User: The target is limonene-1,2-epoxide hydrolase from Polymorphobacter fuscus.

Target sequence: MESPVTPLAIVTDFCAAWDRLDWDAIHAHLAENLLYHNVPMAPVAGLAAFKAFYAAFPVTEAAFEIHHIAANGPVVMTERTDRFRLGETTIVIRVMGVFEIGNGKIAVWRDYFDLAEFSRQMPTELA

Starting nanobody, numbered sequentially along the chain: QVQLVESGGGLVQPGRSLRLSCAASGYDISDDNTAWYRQAPGKQRELVASIILEVFKYYADSVKGRFTISRDNGKNTVYLQMNSLKPEDTAVYYCNVASGNYWGQGTQVTVSS

This is the structural model for those sequences.
């Protein structure tokens, strides 16, 4: 019998899928009833809405650099620096994330970050 | 019940401008990722512009410098200002709110001589 994949391994593999921007792998880690919440923003309910979110935020590169990771049963917490490439802009977000694992998939993903830090990096309208 | 109602489309000559509006009801769009898409006959729907948190704006290469997305959170409305319109911009334009994957019914924009 194979041992179950641990919550820590699931989240580690999920972040690695982002480093490759492997959408098939990213989506395969997520539950159909996913609750995805960038805490300064509105929560995103369901995998279909998650896909719509990233369709409207069409990054071409990503990297989730994990500084610290800890698991408490089915809950995994990470301190990360996330990097995204959108057009010619690179966005860097320092994030504390919480993941809740159910049935071998991420059912809840909450990211806490400084909204002002994120907002200062956004392109402004050109003169 | 969440509804998105687009308006402001029409028939215009090349080089003219239109302003599209997407009024949302039953859902507060202030903290969401909202977007405009378009679909020309026989083509796939494509992202035109998106706006997150009133400050992050993304534009497709084909519309950069001509189109501006904005949002008035007090009116719960997303706008698309379309300047220097070209025949290639002819399409049905749809509003999208990502968090619930909500879509409007679309508004037709036709750019023709």
């Amino acid at each position: 019998m194979e041992s179950p994949v641990t919550p820590l391994a699931i989240v580690t593999d999920f972040c690695a899928a982002w480093d490759r921007l492997d959408w098939d792998a990213i989506h395969a880690h997520l539950a159909e009833n996913l609750l995805y919440h960038n805490v300064p923003m509105a929560p995103v309910a369901g995998l279909a809405a998650f896909k719509a979110f990233y369709a409207a935020f069409p990054v071409t590169e990503a990297a989730f650099e994990i500084h610290h990771i800890a698991a408490n049963g089915p809950v995994v917490m990470t301190e990360r620096t996330d990097r995204f490439r959108l057009g010619e802009t690179t966005i860097v977000i320092r994030v504390m994330g919480v993941f809740e694992i159910g049935n071998g998939k991420i059912a809840v993903w909450r990211d806490y970050f400084d909204l002002a830090e994120f907002s200062r990096q956004m392109p402004t309208e050109l003169a | 019940q969440v509804q998105l109602v687009e308006s402001g489309g029409g028939l215009v000559q090349p080089g003219r401008s239109l302003r599209l509006s997407c009024a949302a009801s039953g859902y507060d769009i202030s903290d969401d990722n909202t977007a405009w898409y378009r679909q020309a006959p026989g083509k796939q729907r494509e992202l035109v512009a998106s706006i997150i948190l009133e400050v992050f704006k993304y534009y497709a290469d084909s519309v950069k410098g001509r189109f501006t997305i904005s949002r008035d959170n007090g009116k719960n409305t997303v706008y698309l200002q379309m300047n220097s319109l070209k025949p290639e911009d002819t399409a049905v334009y749809y509003c999208n709110v990502a968090s619930g994957n909500y879509w409007g019914q679309g508004t037709q924009v036709t750019v023709s001589s």

Expert: Every structure and outcome here reflects how a prediction model sees the interface, not a laboratory measurement.

User: The first step is F56Y in the binder's CDR2. What happens?

Expert: F56 rests against target F57, L86, I91, M122 and P123. With tyrosine, the design comes out far behind in the prediction, so the start remains the reference, the best design so far. The variant cannot be placed reliably on the target. The added hydroxyl may be hard to fit into this nonpolar patch.

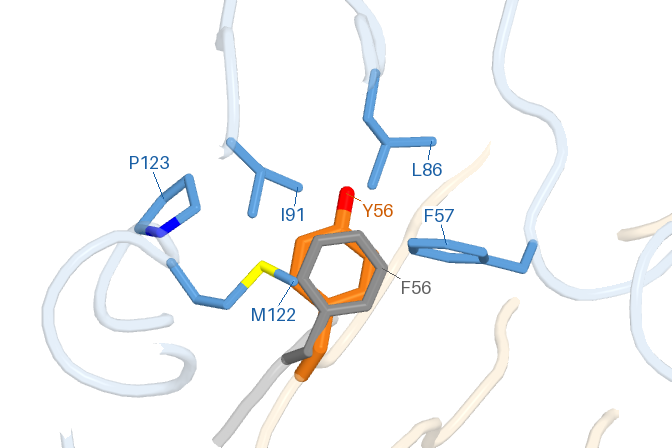
F56Y, with the old side chain in gray, the new one in orange, and target F57, L86, I91, M122 and P123 in blue. The close-ups each come from a single predicted structure, whose polar contacts are dashed; some don't hold up in repeat predictions, and the text doesn't count them.

User: What about G100I in CDR3?

Expert: G100 only grazes target A49. Predicted binding is improved, and G100I joins the reference. The isoleucine makes no consistent contact with the target, so contacts do not explain the gain. Replacing a flexible glycine might steady the loop.

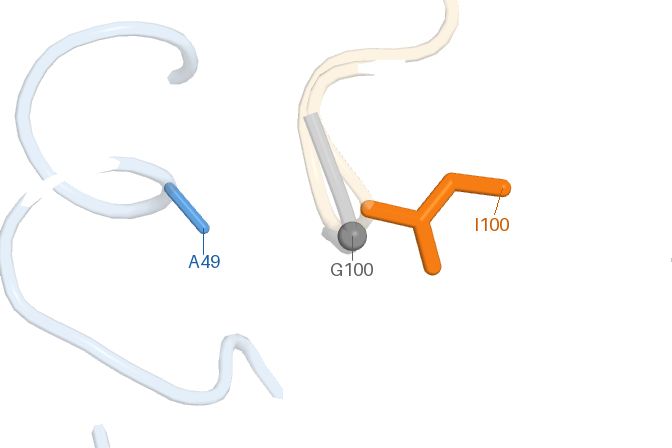
G100I with target A49.

User: And D31L in CDR1?

Expert: D31 lies against target M41, and its backbone hydrogen-bonds to that of target A42. Predicted binding is essentially unchanged, and the reference keeps D31. Leucine preserves both interactions, probably because a bond between backbones asks little of the side chain.

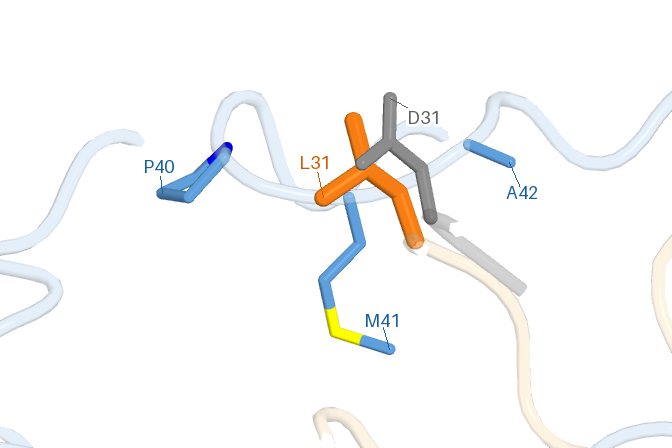
D31L with target P40, M41 and A42.

User: How does I52V in CDR2 fare?

Expert: I52 touches target M41 and F57. Computed binding goes down, so isoleucine stays. Valine still meets M41 but no longer reaches F57, suggesting that the extra carbon of isoleucine helps fill this hydrophobic space.

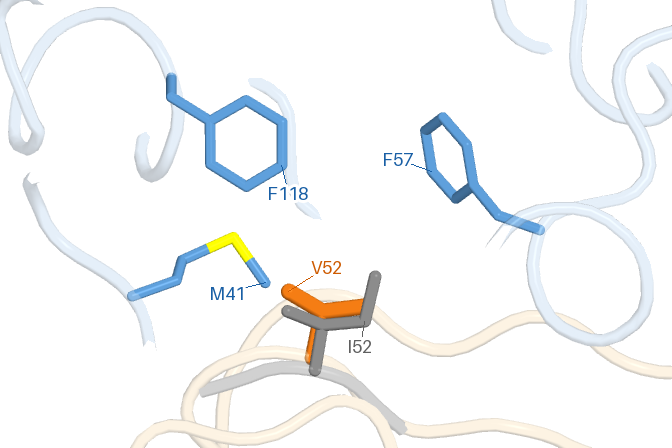
I52V with target M41, F57 and F118.

User: What does D32V do in CDR1?

Expert: D32 sits against target A42. The variant is predicted to bind worse and is set aside. Valine only brushes A42, and binder D31 loses its contact with target M41. A side chain that branches so near the backbone may shift this stretch of the loop.

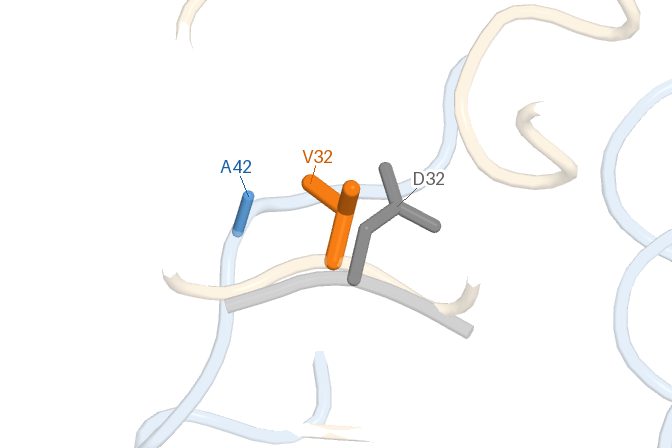
D32V with target A42.

User: What about F56Y now that the reference carries G100I?

Expert: Here F56 contacts target F57, L86, I91 and M122. Predicted binding is reduced, and phenylalanine stays. Tyrosine keeps F57, L86 and M122 but loses I91, while binder Y58 comes away from target L86. The hydroxyl plausibly forces the ring to sit differently, disturbing its neighbor too.

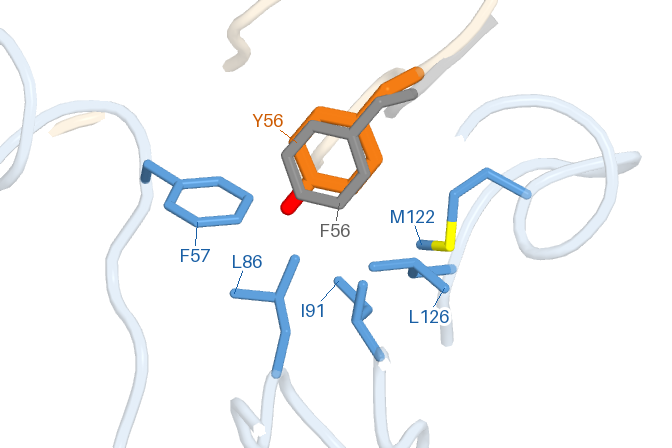
F56Y with target F57, L86, I91, M122 and L126.

User: The next step is D32K. How does it compare?

Expert: The aspartate again starts out against target A42. Computed binding goes down sharply, leaving the reference as it is. No dependable bound arrangement emerges, so there are no new contacts to interpret. The reversed charge or the long, flexible side chain might unsettle CDR1.

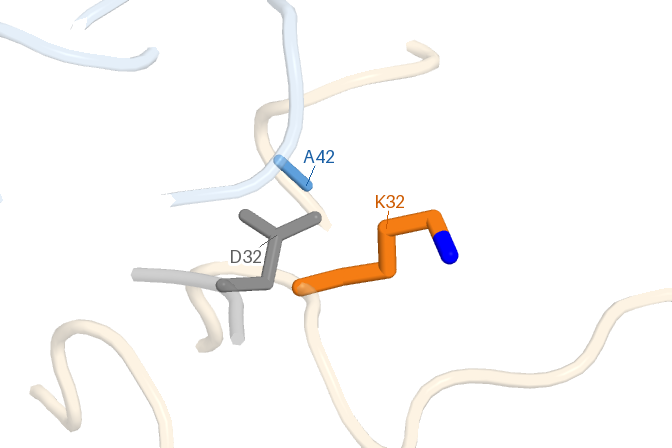
D32K with target A42.

User: And N101I in CDR3?

Expert: N101 leans on target A52, in a helix. This design comes out far behind in the prediction and is dropped. Isoleucine touches target A48 and A49 instead, and binder D31 loses target M41. The move toward the preceding helical turn suggests that the binder is seated differently, with effects reaching CDR1.

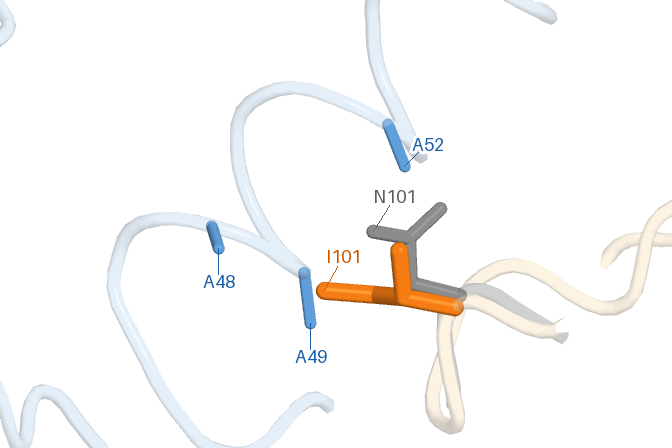
N101I with target A48, A49 and A52.

User: What happens with N33L in CDR1?

Expert: N33 contacts target F53 and hydrogen-bonds to its backbone. The variant is predicted to bind better, making the reference G100I+N33L. Leucine gives up that bond but lies against both F53 and A56 of the target. Binder Y37 gains a hydrogen bond to the target's A56 backbone, and binder F56 picks up target F118. A nonpolar fit against this helix seems to be worth more than the original polar link.

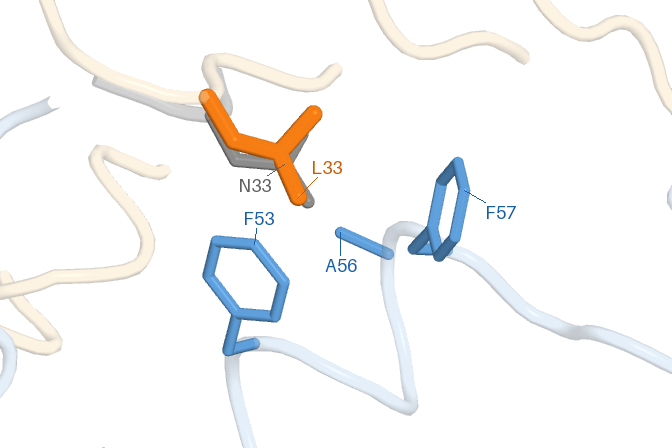
N33L with target F53, A56 and F57.

User: How about A98W in CDR3?

Expert: A98 sits against target F53. Predicted binding is greatly reduced, so alanine stays. The model finds no convincing placement for the binder, most likely because tryptophan is too large for the space that held a methyl group.

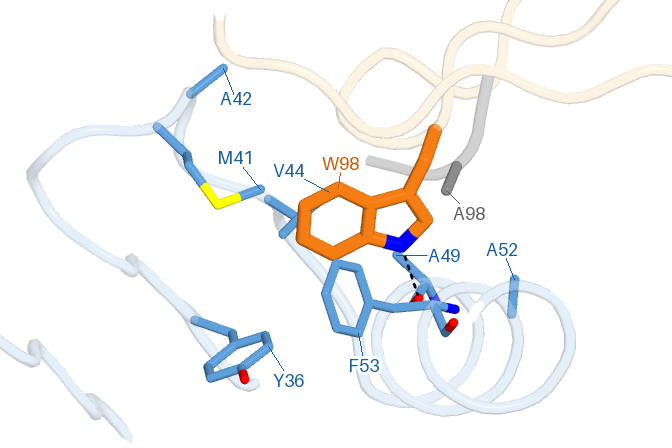
A98W with target Y36, M41, A42, V44, A49, A52 and F53.

User: What does A35N do in CDR1?

Expert: A35 makes only glancing contact with target A56. The variant is predicted to bind far worse and is not kept. Its position on the target is uncertain, so any explanation is tentative, but a larger, polar side chain may crowd the interface or the binder's own nearby residues.

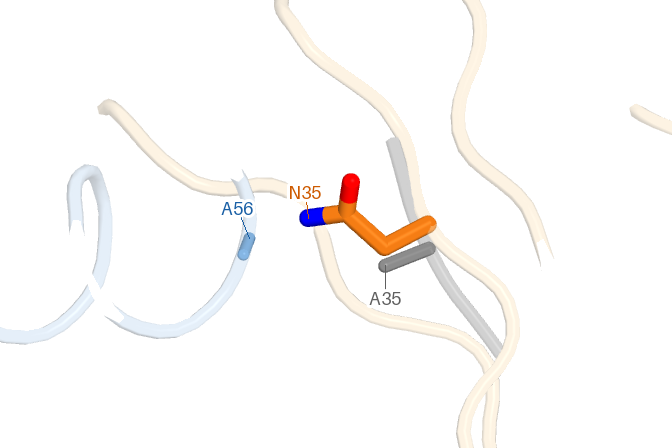
A35N with target A56.

User: And A98L?

Expert: The alanine's partner is still target F53. Computed binding goes down, and the reference holds. Leucine touches target A52 as well as F53, and binder S50 gains target F57. However, binder Y37 loses its hydrogen bond to target A56, while binder S99 and N101 lose target V44 and A52, respectively. The added bulk appears to prop neighboring residues away from the surface.

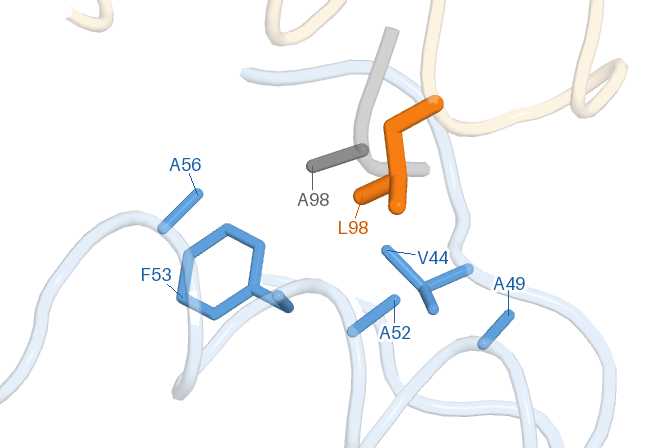
A98L with target V44, A49, A52, F53 and A56.

User: How does the substitution L33H fare?

Expert: L33 rests on target F53 and A56. Histidine comes out behind in the prediction, so leucine remains. The ring contacts target F53, A56 and F57 and hydrogen-bonds to the backbones of F53 and A56, while binder Y37 loses its own bond to A56. The new bonds may not repay that loss and the cost of burying a polar ring.

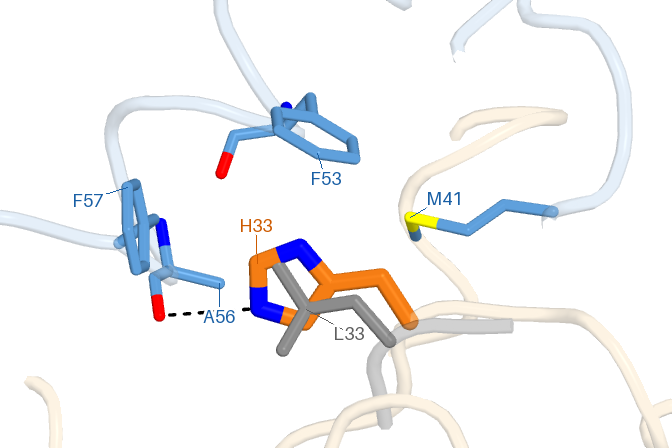
L33H with target M41, F53, A56 and F57.

User: What about S99N in CDR3?

Expert: S99 touches target V44. Computed binding goes up, and the reference becomes G100I+N33L+S99N. Asparagine keeps V44, reaches target F53 and hydrogen-bonds to the backbone of target A42. Binder A98 gains target A52, though binder D32 largely lets go of A42. The longer side chain probably brings its amide within reach of a backbone group that serine misses.

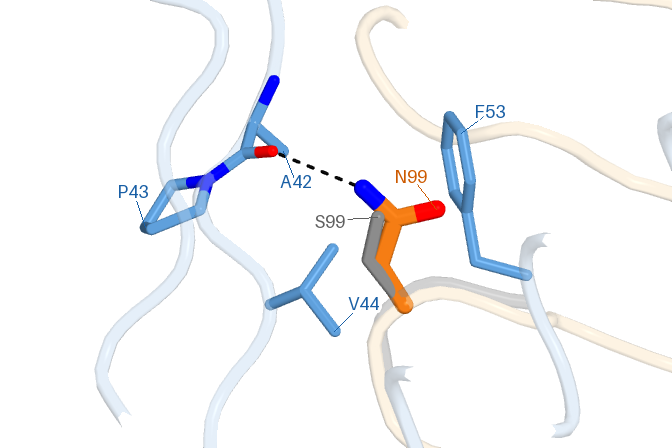
S99N with target A42, P43, V44 and F53.

User: What happens with D32F?

Expert: In this reference, D32 only skims target A42. Predicted binding is about unchanged, and aspartate stays. Phenylalanine settles against A42 and binder V55 gains target S119, but binder N99 loses target F53. These changes may cancel out. Since the background differs from that of D32V and D32K, the tolerance could come from either the side chain or its setting.

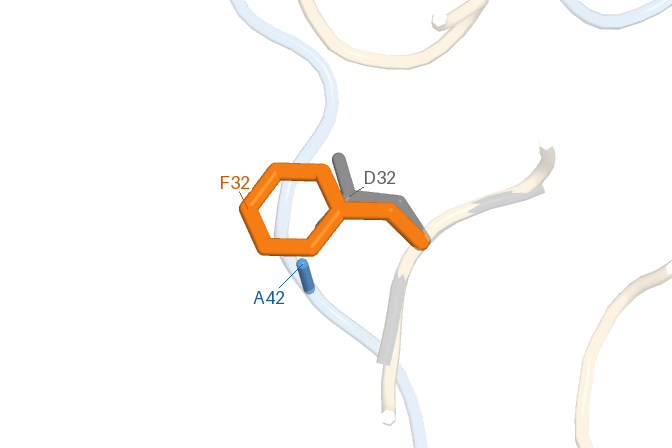
D32F with target A42.

User: And F56D?

Expert: F56 now lies against target L115, F118, S119 and M122, mostly different neighbors from those at the start. The variant comes out roughly level in the prediction and is not adopted. Aspartate loses L115, keeps the others and hydrogen-bonds to S119. Binder N99 gains a bond between its backbone and that of target A45 but loses target F53, and binder L53 loses target M41. New hydrogen bonds may offset the lost nonpolar contact, and the short aspartate may fit this setting more easily than tyrosine fits the earlier one.

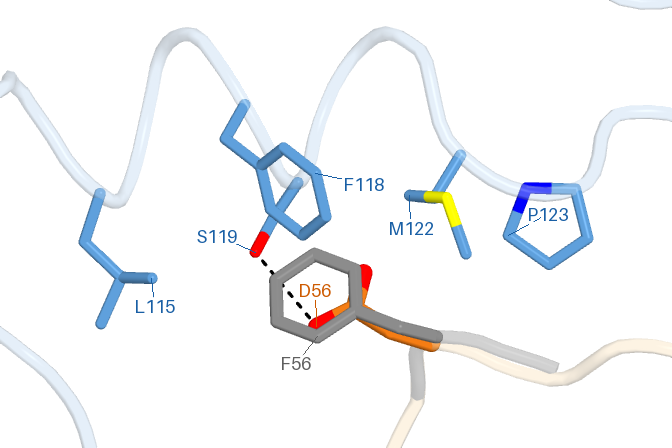
F56D with target L115, F118, S119, M122 and P123.

User: How does D31Y compare?

Expert: D31 contacts target M41 and A42, with its backbone hydrogen-bonded to that of A42. Computed binding holds about steady, so the reference keeps D31. Tyrosine retains all of these interactions. Binder F56 trades target F118 for F57 and L86, and binder A98 loses target A52. As with leucine, the backbone seems to matter more here than the side chain.

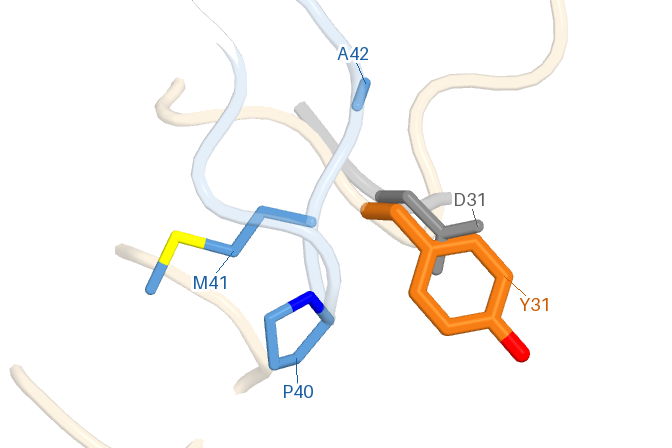
D31Y with target P40, M41 and A42.

User: Which design is best overall?

Expert: It is N33L+S99N+G100I, which is predicted to bind far better than the start and has a confidently modelled interface.

Final sequence: QVQLVESGGGLVQPGRSLRLSCAASGYDISDDLTAWYRQAPGKQRELVASIILEVFKYYADSVKGRFTISRDNGKNTVYLQMNSLKPEDTAVYYCNVANINYWGQGTQVTVSS

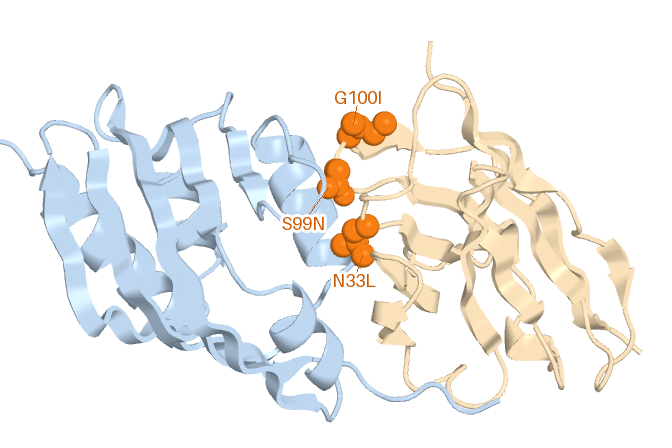
The whole final complex, with the target in pale blue, the binder in pale orange and the side chains of N33L, S99N and G100I as orange spheres.

User: What does this target want from a binder?

Expert: The predictions favor a close fit over a largely nonpolar surface, together with hydrogen bonds to the target's backbone. At binder position 33 they prefer leucine, lying on target F53 and A56, to asparagine or histidine. At 99 they prefer asparagine, which reaches the backbone of target A42, to serine. Isoleucine is favored over valine at 52, beside target M41, and over glycine at 100, for reasons the contacts leave open.

Binder Y37 and S50 hydrogen-bond to the backbone of target A56, while binder L47, L53 and Y58 add nonpolar contact, though no substitution tests these positions. Binder 31 accepts varied side chains while keeping its backbone bond. At binder 56, phenylalanine suits the patch around target M122, and aspartate does about as well in the final background.

The predictions argue for keeping alanine at binder 35 and 98, and for avoiding valine or lysine at 32, tyrosine at 56 and isoleucine at 101, at least in the backgrounds tried. They also warn against judging a substitution by its own new contacts, since its neighbors may be losing theirs.